Q: A phenylalanine on a loop marks this site on the target, an Immunity protein 45 domain-containing protein from Lachnospiraceae.

The target sequence is: MKYDELDFFEFFESEPFYLFEKEVGICSYSYEKDDFKIYASLSCYEDCIGIVISYKESTVYSGEIRNIKEIKKFDTDILKVVTDKNWIFLKKWPNIGIDFDERLE

The starting nanobody is: EVQLVESGGGLVQPGRSLTLSCAASGFNIGTGLRGWYRQAPGKQRELVAAIYFSYKYYADSVKGRFTISRDNAKNSIYLQMNSLRPEDTALYYCAAYRLVEDQTYWGQGTQVTVSS

Computed backbone of the complex, before any changes:
């Protein structure tokens, strides 16, 4: 999949961290606002991303997006995930959220 | 309370198989990175296998012999160990990384001994 690490740094406002061991190849980003957190975990070996959203340390959403072609900046506070079938939007403003196949363009 | 409980260890002959189980309580096993580590006497703890949603990782020393799996209904992960060798002898630990707490939780371990 095609993506720019700068777009991720701008959206998440933080550097990535590795889960377990570096050789596992899972790199994670997180962003927190108003007791909500959104986590995005990228596999180096697969075209997929794991998304977790929490509220006060309770998981309110968890899912995997597979078959990703591209992830790119869509707007200041929105990342667009392009798959074989649809678009998924990761949002941090006004509220942390994830929109599936929404008509933002 | 977050807990991980391993089971299924034992003494087996080389070439045999074992299945390790790890039951989780206090959190959902299916929503994050989970795995198996092992530690032989005098050695550092090493990652054996990991599972994250559909993604699976294996250490080179166990590829083709070990398989990690998850059963969300039983809130458990498993390690199927085939073609066991004496060098697989170790204390095997279940590990769970919980993103919401940014912490790794560990079980107490289950002993696997492969000997003639």
């Amino acid at each position: 999949m095609k993506y720019d690490e700068l777009d991720f740094f701008e959206f998440f406002e933080s550097e990535p961290f590795y889960l377990f061991e570096k050789e596992v190849g899972i790199c994670s980003y997180s962003y927190e606002k108003d007791d909500f957190k959104i986590y995005a975990s990228l596999s180096c070996y697969e075209d997929c991303i794991g998304i977790v959203i929490s509220y006060k340390e309770s998981t309110v959403y968890s899912g995997e997006i597979r078959n990703i072609k591209e992830i790119k900046k869509f707007d200041t506070d929105i990342l667009k995930v392009v798959t074989d079938k649809n678009w998924i939007f990761l949002k941090k403003w006004p509220n942390i959220g994830i929109d599936f196949d929404e008509r933002l363009e | 309370e977050v807990q991980l409980v391993e089971s299924g260890g034992g003494l087996v002959q080389p070439g045999r198989s074992l299945t390790l189980s790890c039951a989780a309580s206090g959190f959902n096993i299916g929503t994050g990175l989970r795995g198996w580590y092992r530690q032989a006497p005098g050695k550092q703890r090493e990652l054996v296998a990991a599972i994250y949603f559909s993604y699976k990782y294996y250490a080179d020393s166990v590829k083709g012999r070990f398989t990690i799996s998850r059963d969300n209904a039983k809130n458990s992960i498993y390690l199927q160990m085939n073609s066991l060798r004496p060098e697989d002898t170790a204390l095997y630990y279940c590990a769970a990384y919980r993103l919401v707490e940014d912490q790794t939780y560990w079980g107490q371990g289950t002993q696997v001994t492969v000997s003639s």

How do they meet?

A: That phenylalanine, target F20, lies against binder L33, Y37, A50, A95 and Y97, while CDR2 and CDR3 also reach the target's strands. All structures and outcomes here are computed predictions, untested by experiment.

Q: With the start as our template, the best design so far, the first trial is F53S+A96S. Binder F53 rests on target E64, and A96 grazes target F20. What happens?

A: Predicted affinity is about unchanged, so the template stays. S53 hydrogen-bonds to target R66, perhaps offsetting lost packing, and S96 still only grazes F20.

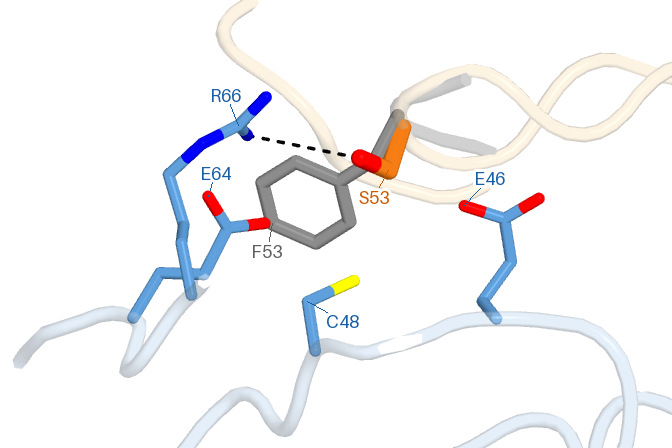
F53S near target E46, C48, E64 and R66, with the old binder overlaid on the new pose, the old side chain gray, the new orange and target residues blue. The close-ups each come from a single predicted structure, whose polar contacts are dashed; the discussion ignores those that don't recur across predictions.

Q: And S54W+Y55I? In CDR2, S54 hydrogen-bonds to target R66, while Y55 bonds to the target's V24 backbone and contacts I26, Y45 and E46.

A: Predicted binding is far weaker, with no reliable pose. Bulk at 54 or loss of the tyrosine's hydroxyl and ring could be responsible.

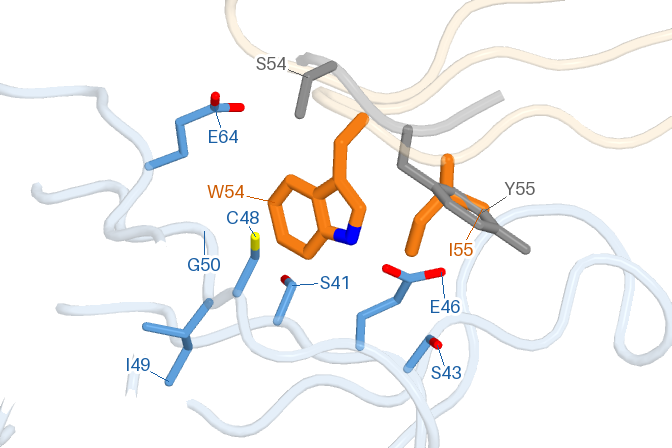
S54W+Y55I beside target S43, E46, C48 and E64.

Q: L33 in CDR1 touches target L19 and F20. What does L33W do?

A: It is expected to reduce affinity. The binder's placement is uncertain, but tryptophan may be too large for this hydrophobic spot.

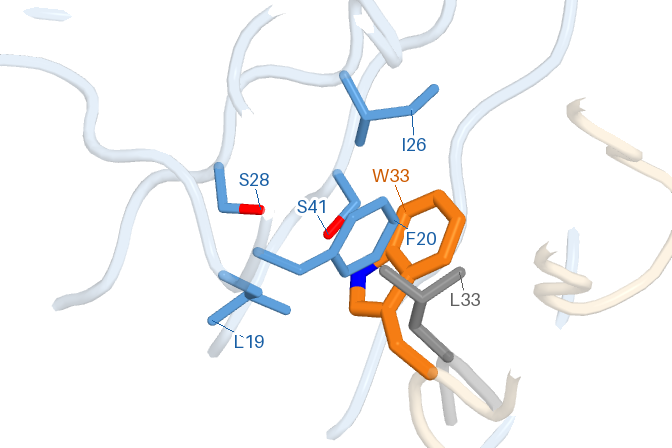
L33W with target L19, F20 and I26.

Q: What about L33M+Y57K, changing that leucine and the CDR2 tyrosine lying against target E23 and V24?

A: The pair ranks worse. Without a dependable pose, contacts cannot explain why, and neither replacement can be singled out.

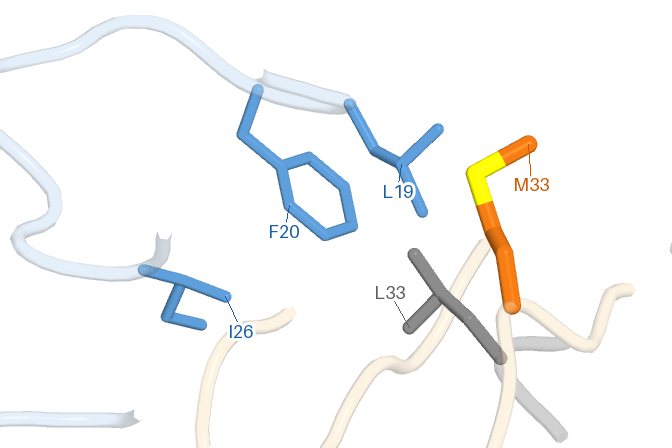
L33M near target L19, F20 and I26.

Q: In G35E+V100N, the CDR1 glycine brushes target F20, and the CDR3 valine leans on target E57. How does it fare?

A: Predicted affinity decreases sharply, and no clear pose emerges. A charge crowded against F20 is one plausible cause, though V100N may contribute.

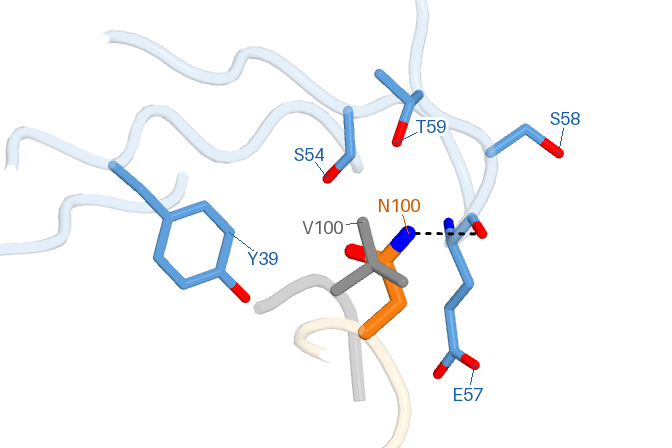
V100N among target Y39, S54, E57 and T59.

Q: Y55G+L99H changes the tyrosine bonded to target V24, plus a CDR3 leucine that touches target Y39 and V52 and bonds to Y39 through its backbone. The result?

A: It is predicted to bind worse. H99 keeps those contacts, whereas G55 merely skims target E46, so the missing tyrosine is the likelier cause.

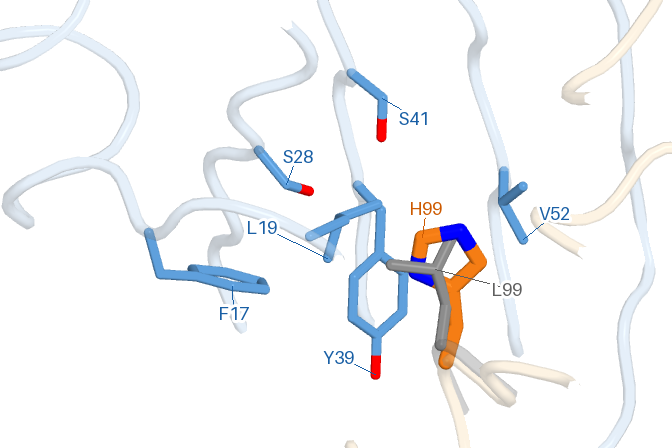
L99H with target F17, L19, Y39 and V52.

Q: How about S54R+Y97W? Binder S54 bonds to target R66, and Y97 in CDR3 covers target L19 and F20.

A: Predicted binding is weaker, and the pose is unresolved. Both side chains grow, so crowding is possible, as is repulsion between the new arginine and target R66.

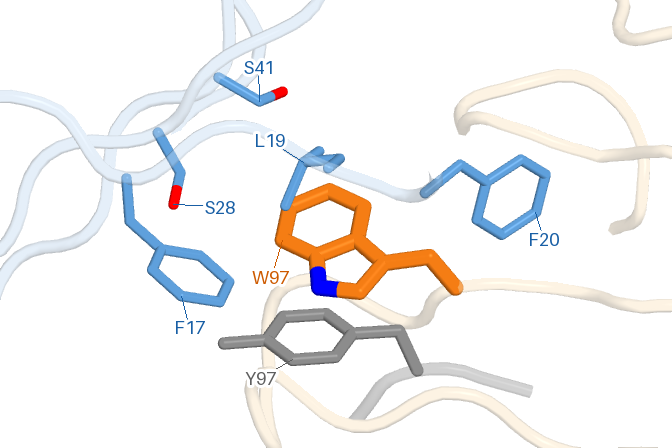
Y97W beside target F17, L19 and F20.

Q: And R34D+E101Q? R34 in CDR1 hardly reaches target F20, and E101 in CDR3 has no consistent contact.

A: Predicted affinity increases, and this becomes the template. Q101 hydrogen-bonds to the backbone of target E57, while D34 remains marginal. Removing a negative charge near that glutamate may help, although the trial does not separate the two replacements.

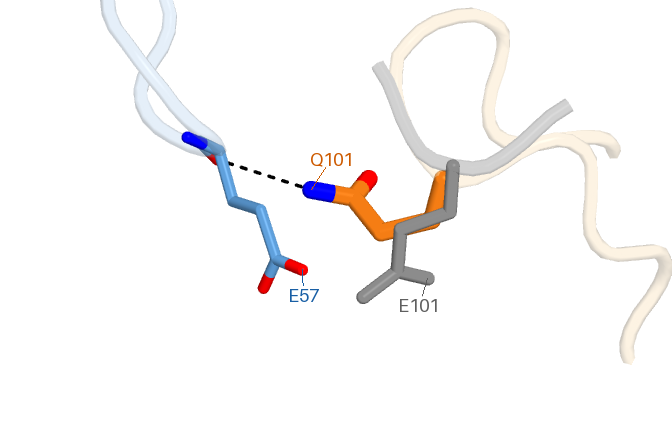
E101Q and target E57.

Q: T31 in CDR1 sits against target S62. What follows from T31Q?

A: It ranks about level and is not kept. Q31 touches target T59 instead, and binder L99 leaves target V52, suggesting a reshuffle without net gain.

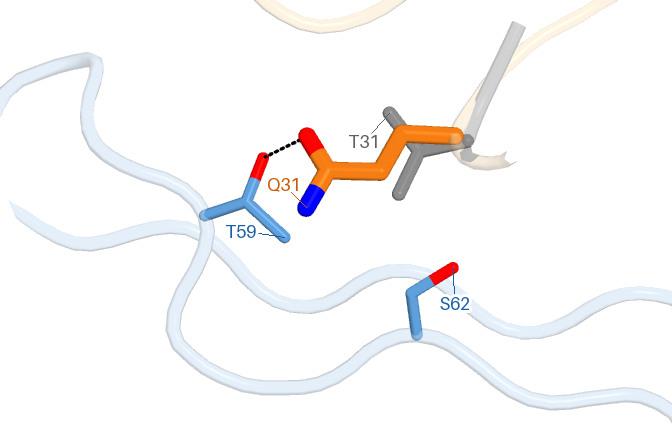
T31Q with target T59 and S62.

Q: I29S+T104A alters a CDR1 and a CDR3 residue, neither in steady contact with the target. What is the prediction?

A: The pair is expected to enhance affinity and joins the template. A104 now meets target F20, though binder L47 and A50 lose it. A small nonpolar side chain may suit that ring, but S29, still without contacts, could act indirectly.

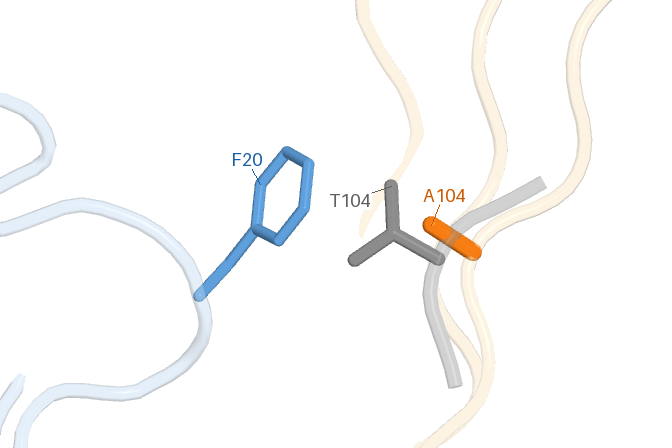
T104A beside target F20.

Q: What of G30S+L33V in CDR1? G30 has no regular partner, and L33 currently touches target F20.

A: Predicted binding is much the same, so the template stands. V33 contacts target L19 and F20, S30 finds no partner, and binder A104 loses F20. A compact aliphatic residue seems tolerated at 33.

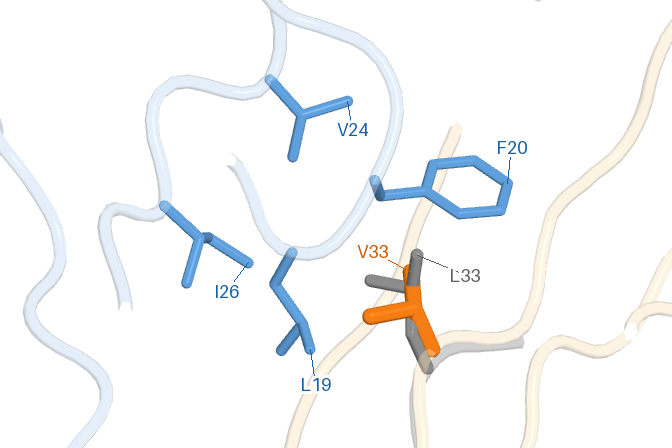
L33V among target L19, F20, V24 and I26.

Q: Binder Y57 rests against target E23 and V24. How does Y57N compare?

A: It is predicted to bind better and is carried forward. N57 hydrogen-bonds to the backbone of both residues, and binder framework residue W106 gains contact with target F20. The short amide probably matches this loop's exposed backbone better than a ring does.

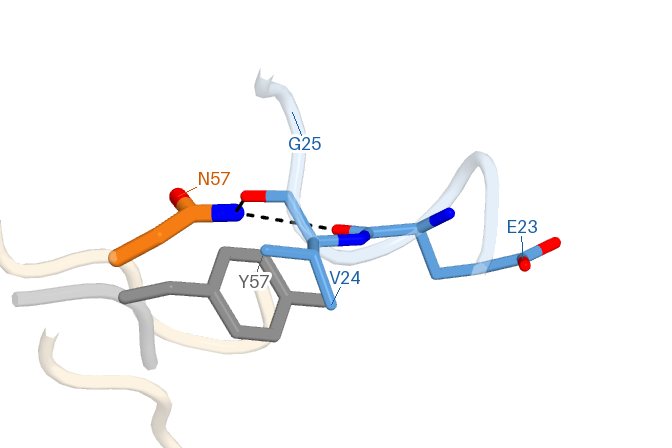
Y57N with target E23, V24 and G25.

Q: And S54K+Y97V? Binder S54 now bonds to target E64 through both backbone and side chain, and Y97 covers target L19 and F20.

A: This ranks far worse and lacks a trustworthy pose. Lysine may not fit where serine does, and valine may leave the hydrophobic pair poorly covered.

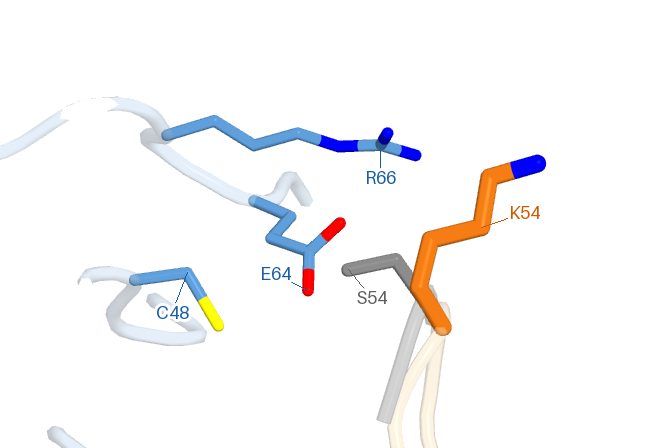
S54K near target C48, E64 and R66.

Q: K56 in CDR2 makes no lasting target contact. What does K56T do?

A: Predicted affinity holds about steady, and the template keeps lysine. Threonine makes no contact either, which probably explains the indifference.

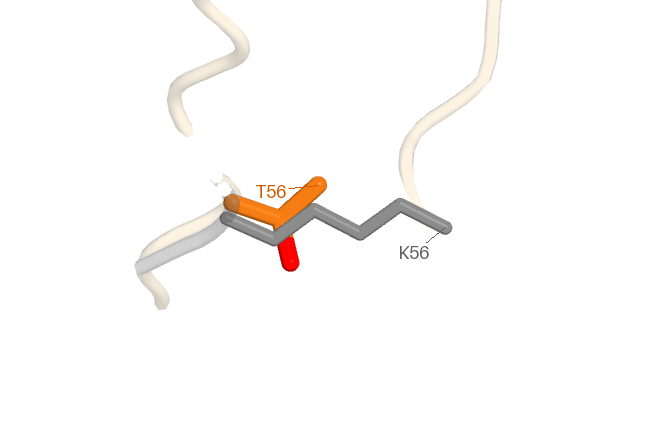
K56T, with no target residue near enough to draw.

Q: What about F53L+S54W? Binder F53 lies across target G50, G63 and E64, and S54 has its bonds to E64.

A: It is predicted to bind much worse. L53 scarcely reaches those residues. W54 touches target E46, C48, I49, E64 and R66, but the hydrogen bonds are gone. The added bulk apparently cannot make up for the lost bonds and ring packing.

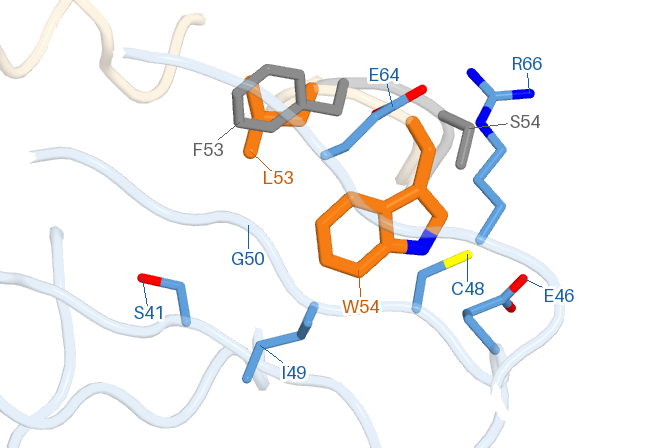
F53L+S54W with target E46, C48, G50, E64 and R66.

Q: Y97K alone replaces the binder ring over target L19 and F20. Where does that land?

A: Predicted affinity decreases greatly. K97 keeps F20 and forms a salt bridge with target E21, but loses L19. Binder L33 also loses L19, and Y37 and A104 lose F20. The ring seems to support a hydrophobic cluster worth more than the charge pair.

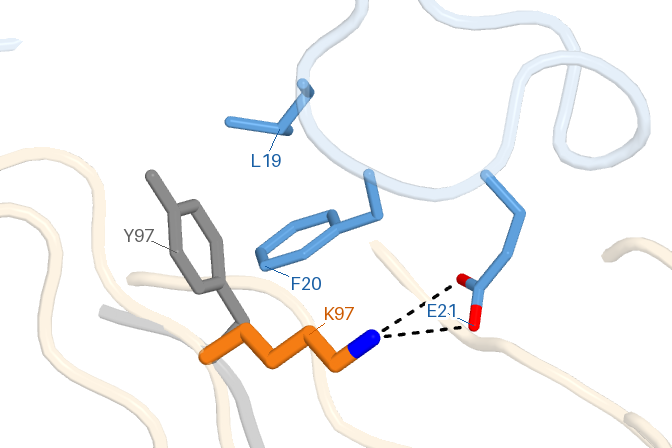
Y97K beside target L19, F20 and E21.

Q: And S29T+N57Y? Binder S29 has no stable contact, while N57 bonds to the backbone of target E23 and V24.

A: Predicted binding is weaker. T29 stays out of contact, Y57 trades those bonds for packing, and binder W106 leaves target F20. This mirrors Y57N, pointing to position 57 as the likely cause.

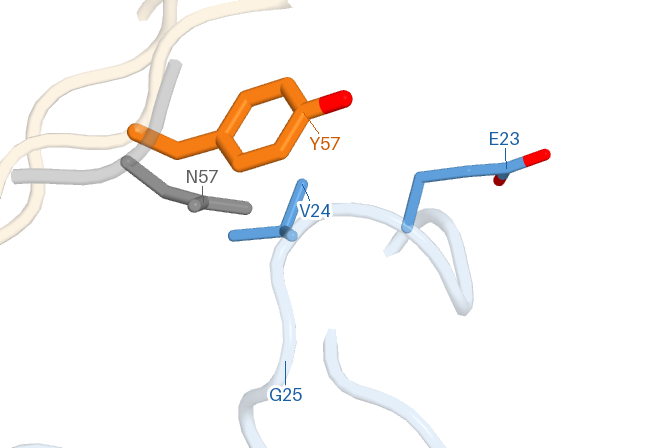
N57Y with target E23, V24 and G25.

Q: Which design ranks best overall?

A: The one carrying I29S+R34D+Y57N+E101Q+T104A. It ranks far better than the start, and its interface is predicted with confidence.

Its sequence is: EVQLVESGGGLVQPGRSLTLSCAASGFNSGTGLDGWYRQAPGKQRELVAAIYFSYKNYADSVKGRFTISRDNAKNSIYLQMNSLRPEDTALYYCAAYRLVQDQAYWGQGTQVTVSS

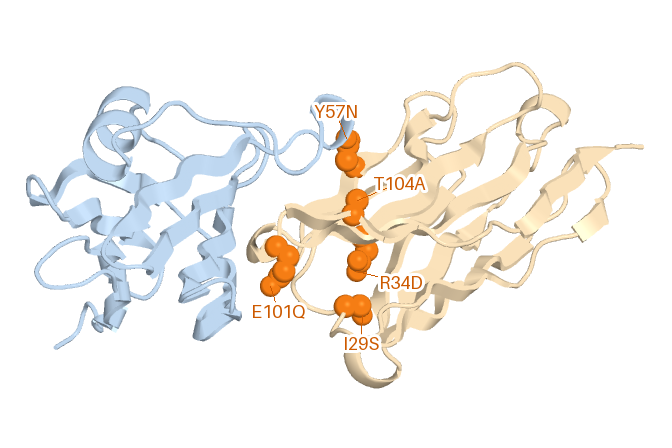
The final complex, with the target pale blue, the binder pale orange and side chains that differ from the start as orange spheres.

Q: What does this target want from a binder?

A: The predictions favor hydrophobic cover for target L19 and F20: tyrosine at binder 97 and a compact aliphatic residue at 33, with Y37, A104 and W106 around F20 and L99 against target F17, L19 and Y39. Nearby, they favor neutral side chains that hydrogen-bond to the target's backbone: binder Y55 to V24 and G25, N57 to E23 and V24, and Q101 to E57. Binder S54 adds bonds to target E64.

They disfavor tryptophan at binder 33 and lysine at 97, despite its salt bridge. Large residues at 54, loss of Y55 and glutamate at 35 also look unfavorable, though that evidence, like the support for Q101 and A104, comes only from paired replacements.